# Mutating a minibinder against a bacterial GIY-YIG domain-containing protein

Target sequence: MPYFVYILECADGSLYVGCTNNPEKRLKQHNDSKQGAHYTKTRRPVELLHRETFETLFDARKREREIKSWRREKKLKLIRSNPYTDSRPENPANCQK

Starting binder: NNYRRVRRMYRELSRLFDDMVRDTPLDDFTQDDIDALDRETEEAFAKYSGKEARRLYRKFKRKLNRFKRRFYRHMRRKAAQ

Structure prediction before any mutation:
Amino acid sequence: MPYFVYILECADGSLYVGCTNNPEKRLKQHNDSKQGAHYTKTRRPVELLHRETFETLFDARKREREIKSWRREKKLKLIRSNPYTDSRPENPANCQK
Amino acid sequence: NNYRRVRRMYRELSRLFDDMVRDTPLDDFTQDDIDALDRETEEAFAKYSGKEARRLYRKFKRKLNRFKRRFYRHMRRKAAQ
Repeated sequence: MPYFVYILECADGSLYVGCTNNPEKRLKQHNDSKQGAHYTKTRRPVELLHRETFETLFDARKREREIKSWRREKKLKLIRSNPYTDSRPENPANCQK
Repeated sequence: NNYRRVRRMYRELSRLFDDMVRDTPLDDFTQDDIDALDRETEEAFAKYSGKEARRLYRKFKRKLNRFKRRFYRHMRRKAAQ
């Protein structure tokens, strides 16, 4: 079961880094529910800018920690090099190799 | 060499676990996450043998089991509501 590390842009332009095995549900939580993170609930709406896939939870958490440690400019360089678009068909095989 | 490698792995794994538990609301954990934690813990420690590896494995499992009890208690409480 794949895990995802992701970067959101908040309404104030700030960047939020997170980790989940269900990115669609988590994005809805960040935007719409009481279950969202405190940081993003006060800065709605949020937009998904970048997503990376990992085979294990611990590898995803390691990457999440690494990205969180970066200055904003380095996060933006990653996003520009690997932009997320929501144009792909629903295909679990892309998340599980 | 094995002694130093397993201690390094333990510190990294423990830190990642502690951060995860601290930063993630209990409602955001799923049974899939618990299963992943169990499986990945076994896989990580399976790479090492010896007394120190067994000691660190037991130490980590105590922490993991404590969290799992919190998780399952929470799930039971939610189901009763």

All structures and binding changes described here are computed predictions, not laboratory measurements.

## 1. D33H

The predicted affinity of the D33H mutant comes out behind that of the starting design, our first incumbent. Binder D33, in helix 2, hydrogen-bonds to target Y3. Histidine is bulkier and usually neutral, so it may fit that spot poorly, though the mutant's placement is too uncertain to tell.

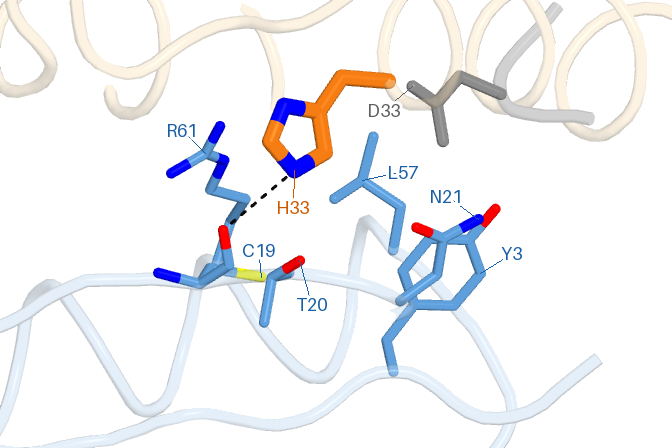
D33H near target Y3, N21, L57 and R61, with the old side chain gray, the new one orange and target residues blue. Here and below, any dashes link polar atoms that lie close in one sampled model; only those that persist from model to model count as bonds in the text.

## 2. L37F

L37F is predicted to weaken binding. Binder L37, in helix 2, rests against target L57 and F58, and so does the phenylalanine. The contacts therefore don't explain the loss, although a rigid ring may fit less comfortably than leucine.

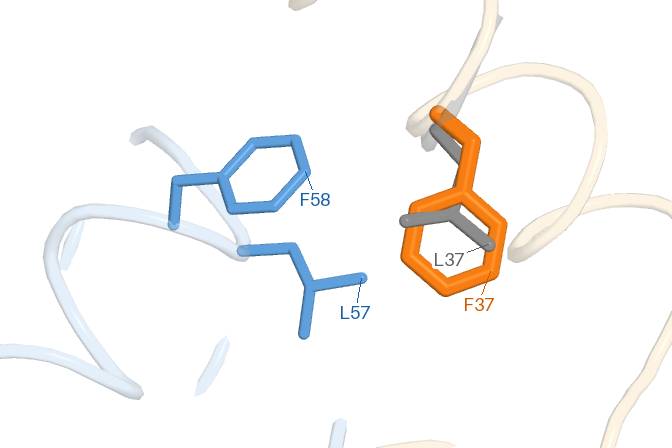
L37F beside target L57 and F58.

## 3. L37K and F60R

In this model, L37K with F60R appears to leave the binder far worse at binding the target. The first mutation puts a charge where leucine meets the hydrophobic target residues L57 and F58. The second puts another in helix 3, where binder F60 only grazes target F58. Burying charge is costly, but the mutant has no reliable pose, and neither mutation can be blamed alone.

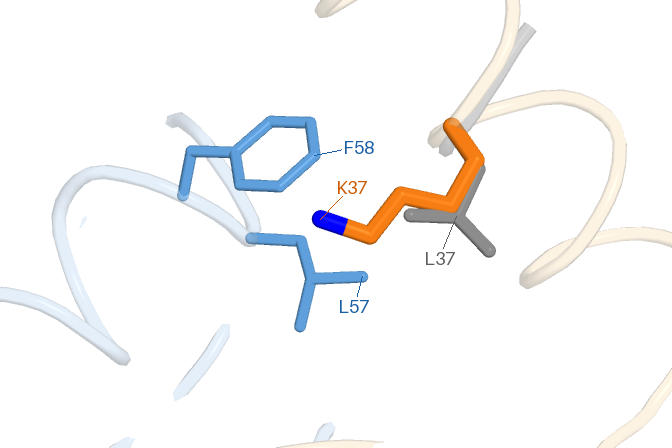
L37K beside target L57 and F58, with the mutant laid onto the earlier design's pose.

## 4. L13I

Carrying L13I, the modelled complex appears about as stable as the incumbent, so L13 stays. This helix 1 leucine lies against target F58, which isoleucine hardly reaches. Loosening that particular contact seems to cost little.

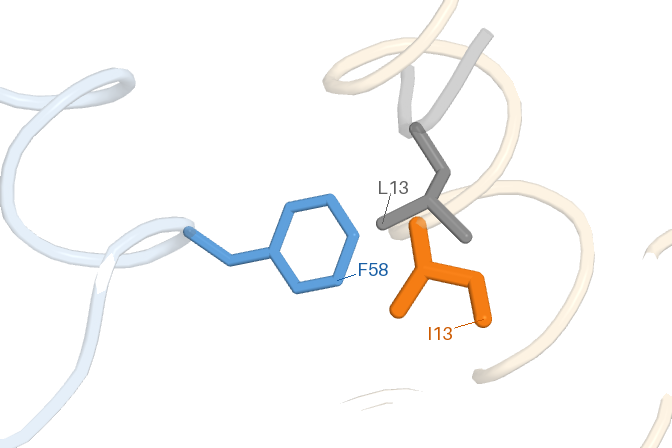
L13I beside target F58.

## 5. E12K

E12K is a predicted improvement, and this mutant becomes the incumbent. Binder E12, in helix 1, forms a salt bridge with target K62, whereas the lysine finds no lasting partner. Elsewhere, binder D33 gains contact with target L57. The contacts don't readily explain the benefit, but they show that a modelled salt bridge can be dispensable.

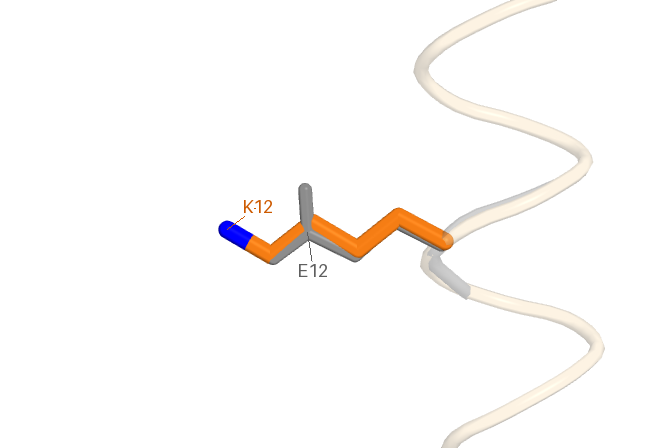
E12K, with the old binder laid onto the new pose and no target residue close enough to draw.

## 6. D28W

Set against the incumbent, the computed affinity of the D28W mutant falls far behind. Binder D28 sits in the loop between helices 1 and 2 and makes a backbone hydrogen bond to target R61. Exchanging a small acid for a large aromatic group could unsettle this loop in its present setting, but no dependable pose emerges to confirm that.

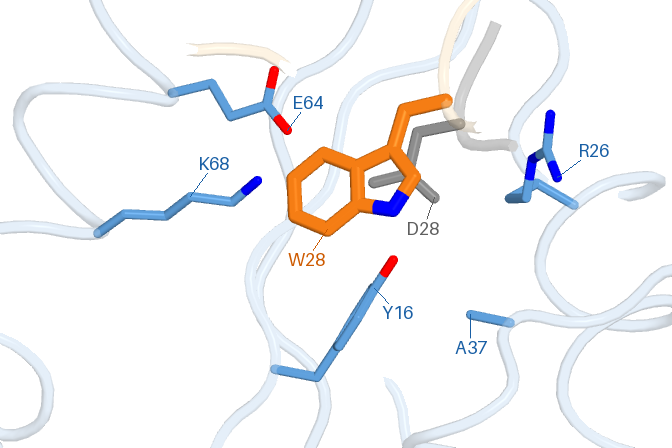
D28W among target Y16, R26, A37, E64 and K68.

## 7. F29Y

The expected effect of F29Y is to weaken binding greatly. This binder loop residue only brushes target R61, before and after, so the contacts leave the drop unexplained. Tyrosine adds just a hydroxyl, which might be hard to accommodate within the binder's own fold.

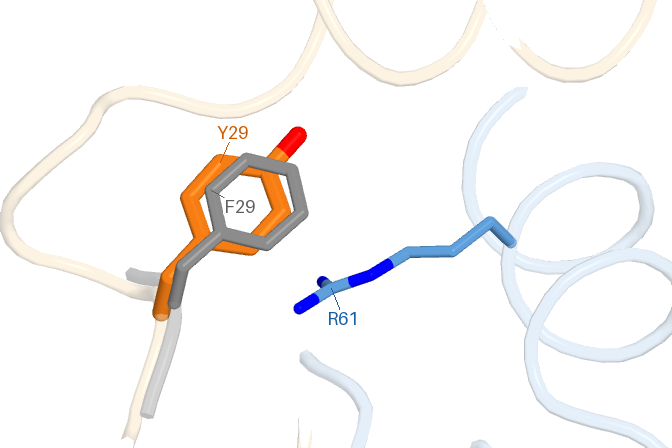
F29Y near target R61.

## 8. M20L

M20L appears, in this model, to make the binder much worse at binding the target. Binder M20, in helix 1, nestles against target L57 and R61, while the mutant cannot be placed with confidence. Both side chains are hydrophobic, so shape is the likelier issue: methionine is slender and flexible, and leucine is branched.

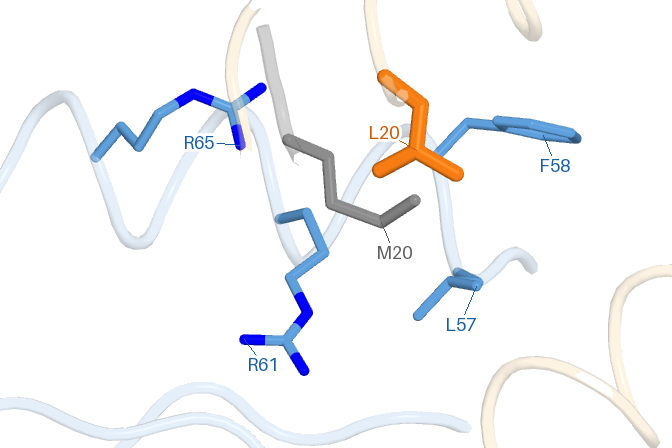
M20L among target L57, F58, R61 and R65.

## 9. M20Q

With M20Q, the predicted complex looks less stable than the incumbent. Glutamine still lies against target R61 and adds a hydrogen bond to it, but loses target L57. Nearby, binder D28 gains a hydrogen bond to target Y16 while approaching the like-charged target E64. Binder F29 settles against target R61, and binder D32 loses its hydrogen bond to target N21.

Glutamine costs less than leucine does, which suggests that this position benefits from both methionine's unbranched shape and its nonpolar tip.

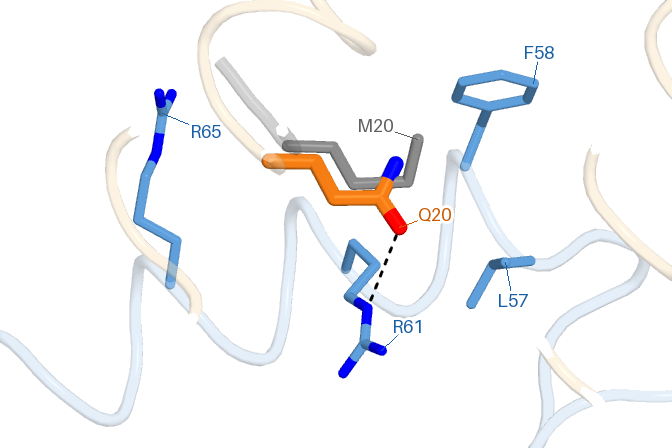
M20Q among target L57, F58, R61 and R65.

## 10. D33Y

D33Y registers as a large predicted regression from the incumbent. By now binder D33 hydrogen-bonds to target Y3, touches target L57 and forms a salt bridge with target R61. The tyrosine mutant has no trustworthy pose. Taken with D33H, this suggests that a compact carboxylate suits the site better than a ring.

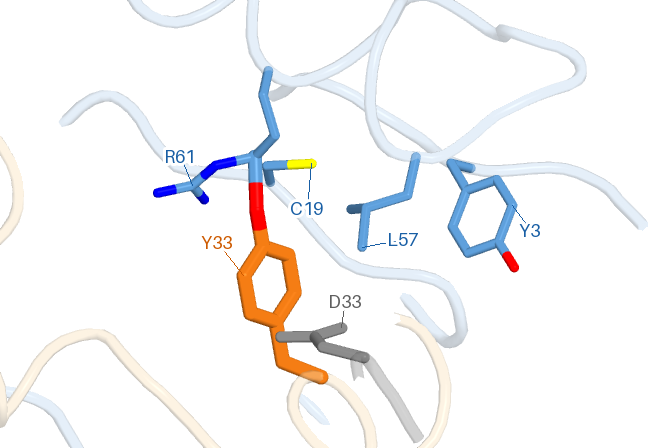
D33Y near target Y3, C19, L57 and R61.

## 11. D28W and T30D

The predicted affinity of the mutant with D28W and T30D comes out ahead, and both mutations join E12K in the incumbent. Where binder D28 bonded to target R61, W28 makes a backbone hydrogen bond to target R26 and lies against target R26, H30, G36 and A37. Binder T30 had no steady partner, but D30 hydrogen-bonds to target N21.

The pose shifts as well. Binder R15 comes against target R65, and binder D32 against target M1. Binder F17 leaves target F58, while target R65 loses its packing with binder D19 and its salt bridge with binder D23.

D28W alone fares very badly in the same background, so T30D makes the difference, perhaps by anchoring the loop where the broad indole ring can be useful. Whether T30D would help alone is untested.

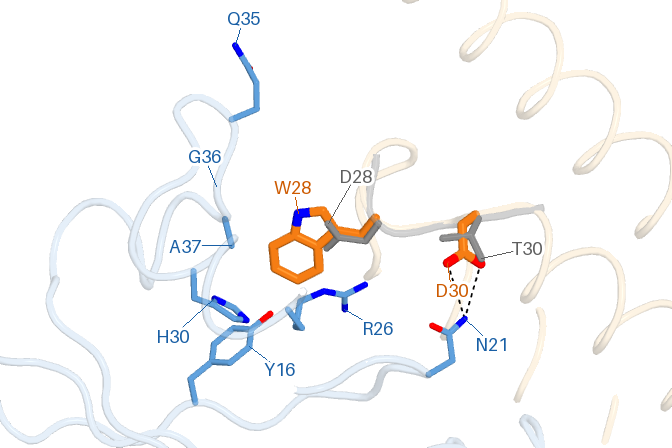
D28W and T30D near target N21, R26, H30, Q35, G36 and A37, with the old binder laid onto the new pose.

## 12. L16F

L16F sharply weakens predicted binding. Binder L16, in helix 1, fits among target F58, R61, K62 and R65, whose long charged side chains also offer nonpolar stems. Phenylalanine may overfill this space, though the mutant's position is too uncertain to show a clash.

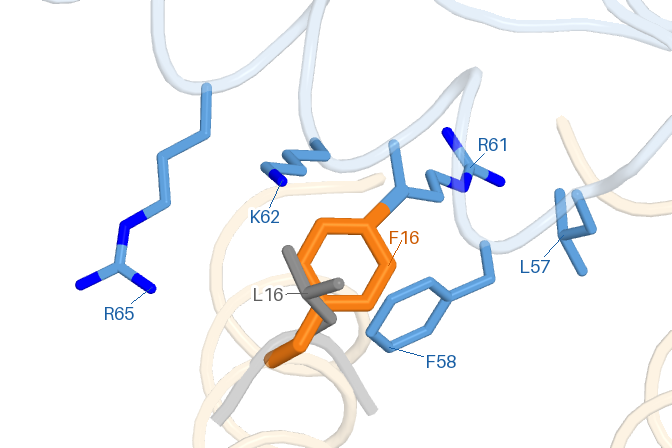
L16F among target L57, F58, R61, K62 and R65.

## 13. R15I

In this model, R15I leaves the binder better at binding the target, and it is carried forward. Binder R15, in helix 1, presses against target R65, bringing positive charges together. Isoleucine keeps the contact without the charge, so relief from repulsion is the likely reason.

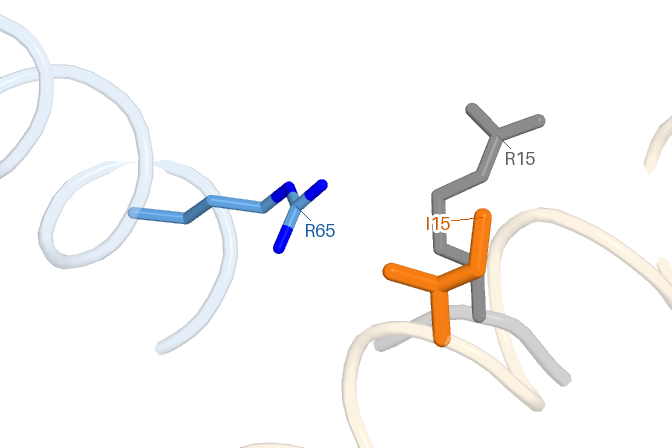
R15I beside target R65.

## 14. K12E

Carrying the reversion K12E, the computed complex appears about as stable as the incumbent, which keeps K12. Neither side chain holds a steady target contact, and the original salt bridge to target K62 does not return. Lysine's earlier advantage seems to depend on the surrounding sequence or pose.

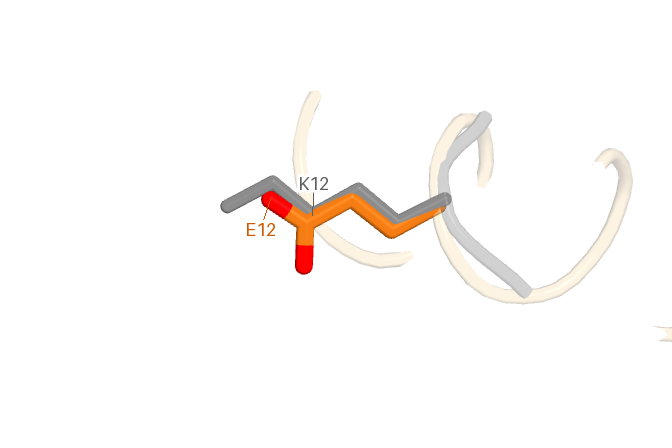
K12E, with no target residue close enough to draw.

## 15. D23E

D23E brings essentially no predicted change from the incumbent and is not kept. Binder D23, in helix 1, scarcely reaches target K68. The longer glutamate forms a salt bridge with it but also approaches target E64, so attraction and repulsion may cancel.

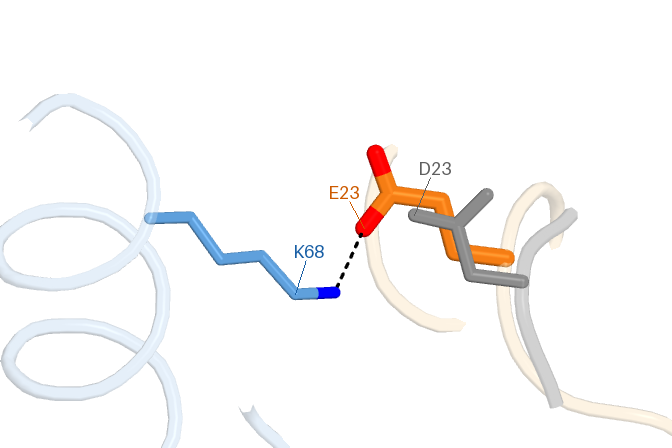
D23E beside target K68.

## 16. P25A and E40V

With P25A and E40V, modelled affinity comes out far behind the incumbent's. Binder E40, in helix 2, lies along target T56, L57 and F58 and hydrogen-bonds to the backbone of L57 and F58, which valine's side chain cannot do. Binder P25 has no consistent target contact, but proline may stiffen the loop. The mutant yields no convincing pose, and either mutation could be responsible.

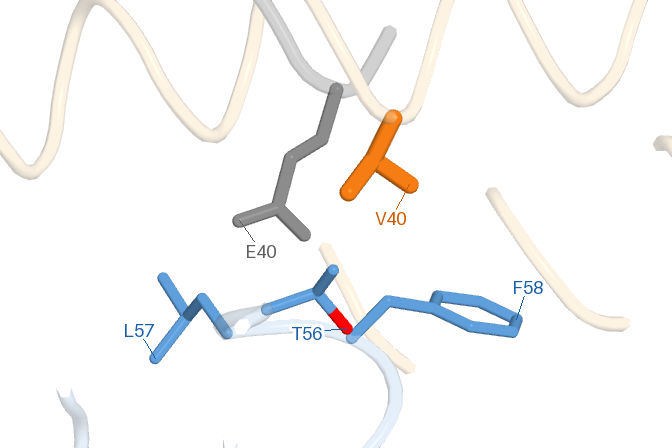
E40V beside target T56, L57 and F58.

## What this target wants from a binder

The best design carries E12K, R15I, D28W and T30D. Its interface is confidently modelled, and it is predicted to bind far better than the starting design.

Final binder: NNYRRVRRMYRKLSILFDDMVRDTPLDWFDQDDIDALDRETEEAFAKYSGKEARRLYRKFKRKLNRFKRRFYRHMRRKAAQ

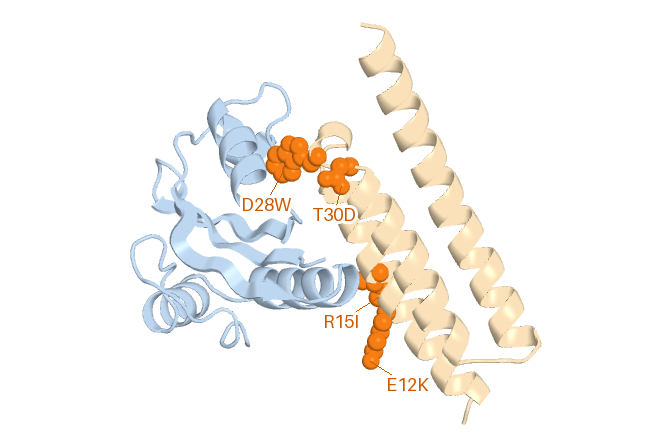
The final complex, with the target pale blue, the binder pale orange and side chains that differ from the start as orange spheres.

The predictions favor closely fitted hydrophobic side chains around target L57 and F58: leucine at binder positions 16 and 37, and methionine at 20. Position 13 accepts leucine or isoleucine. Acidic binder residues supply the surrounding polar contacts, with D33 at target Y3 and N21, E40 at the backbone of target L57 and F58, and D19 at target R65. Also facing R65, binder position 15 does better with nonpolar isoleucine than with arginine. In the binder's loop, W28 is favored when D30 accompanies it.

The predictions argue against aromatic rings at binder positions 16, 33 and 37, leucine or glutamine at 20, tyrosine at 29, and D28W by itself. They also disfavor L37K with F60R and P25A with E40V, though these are judged only as pairs.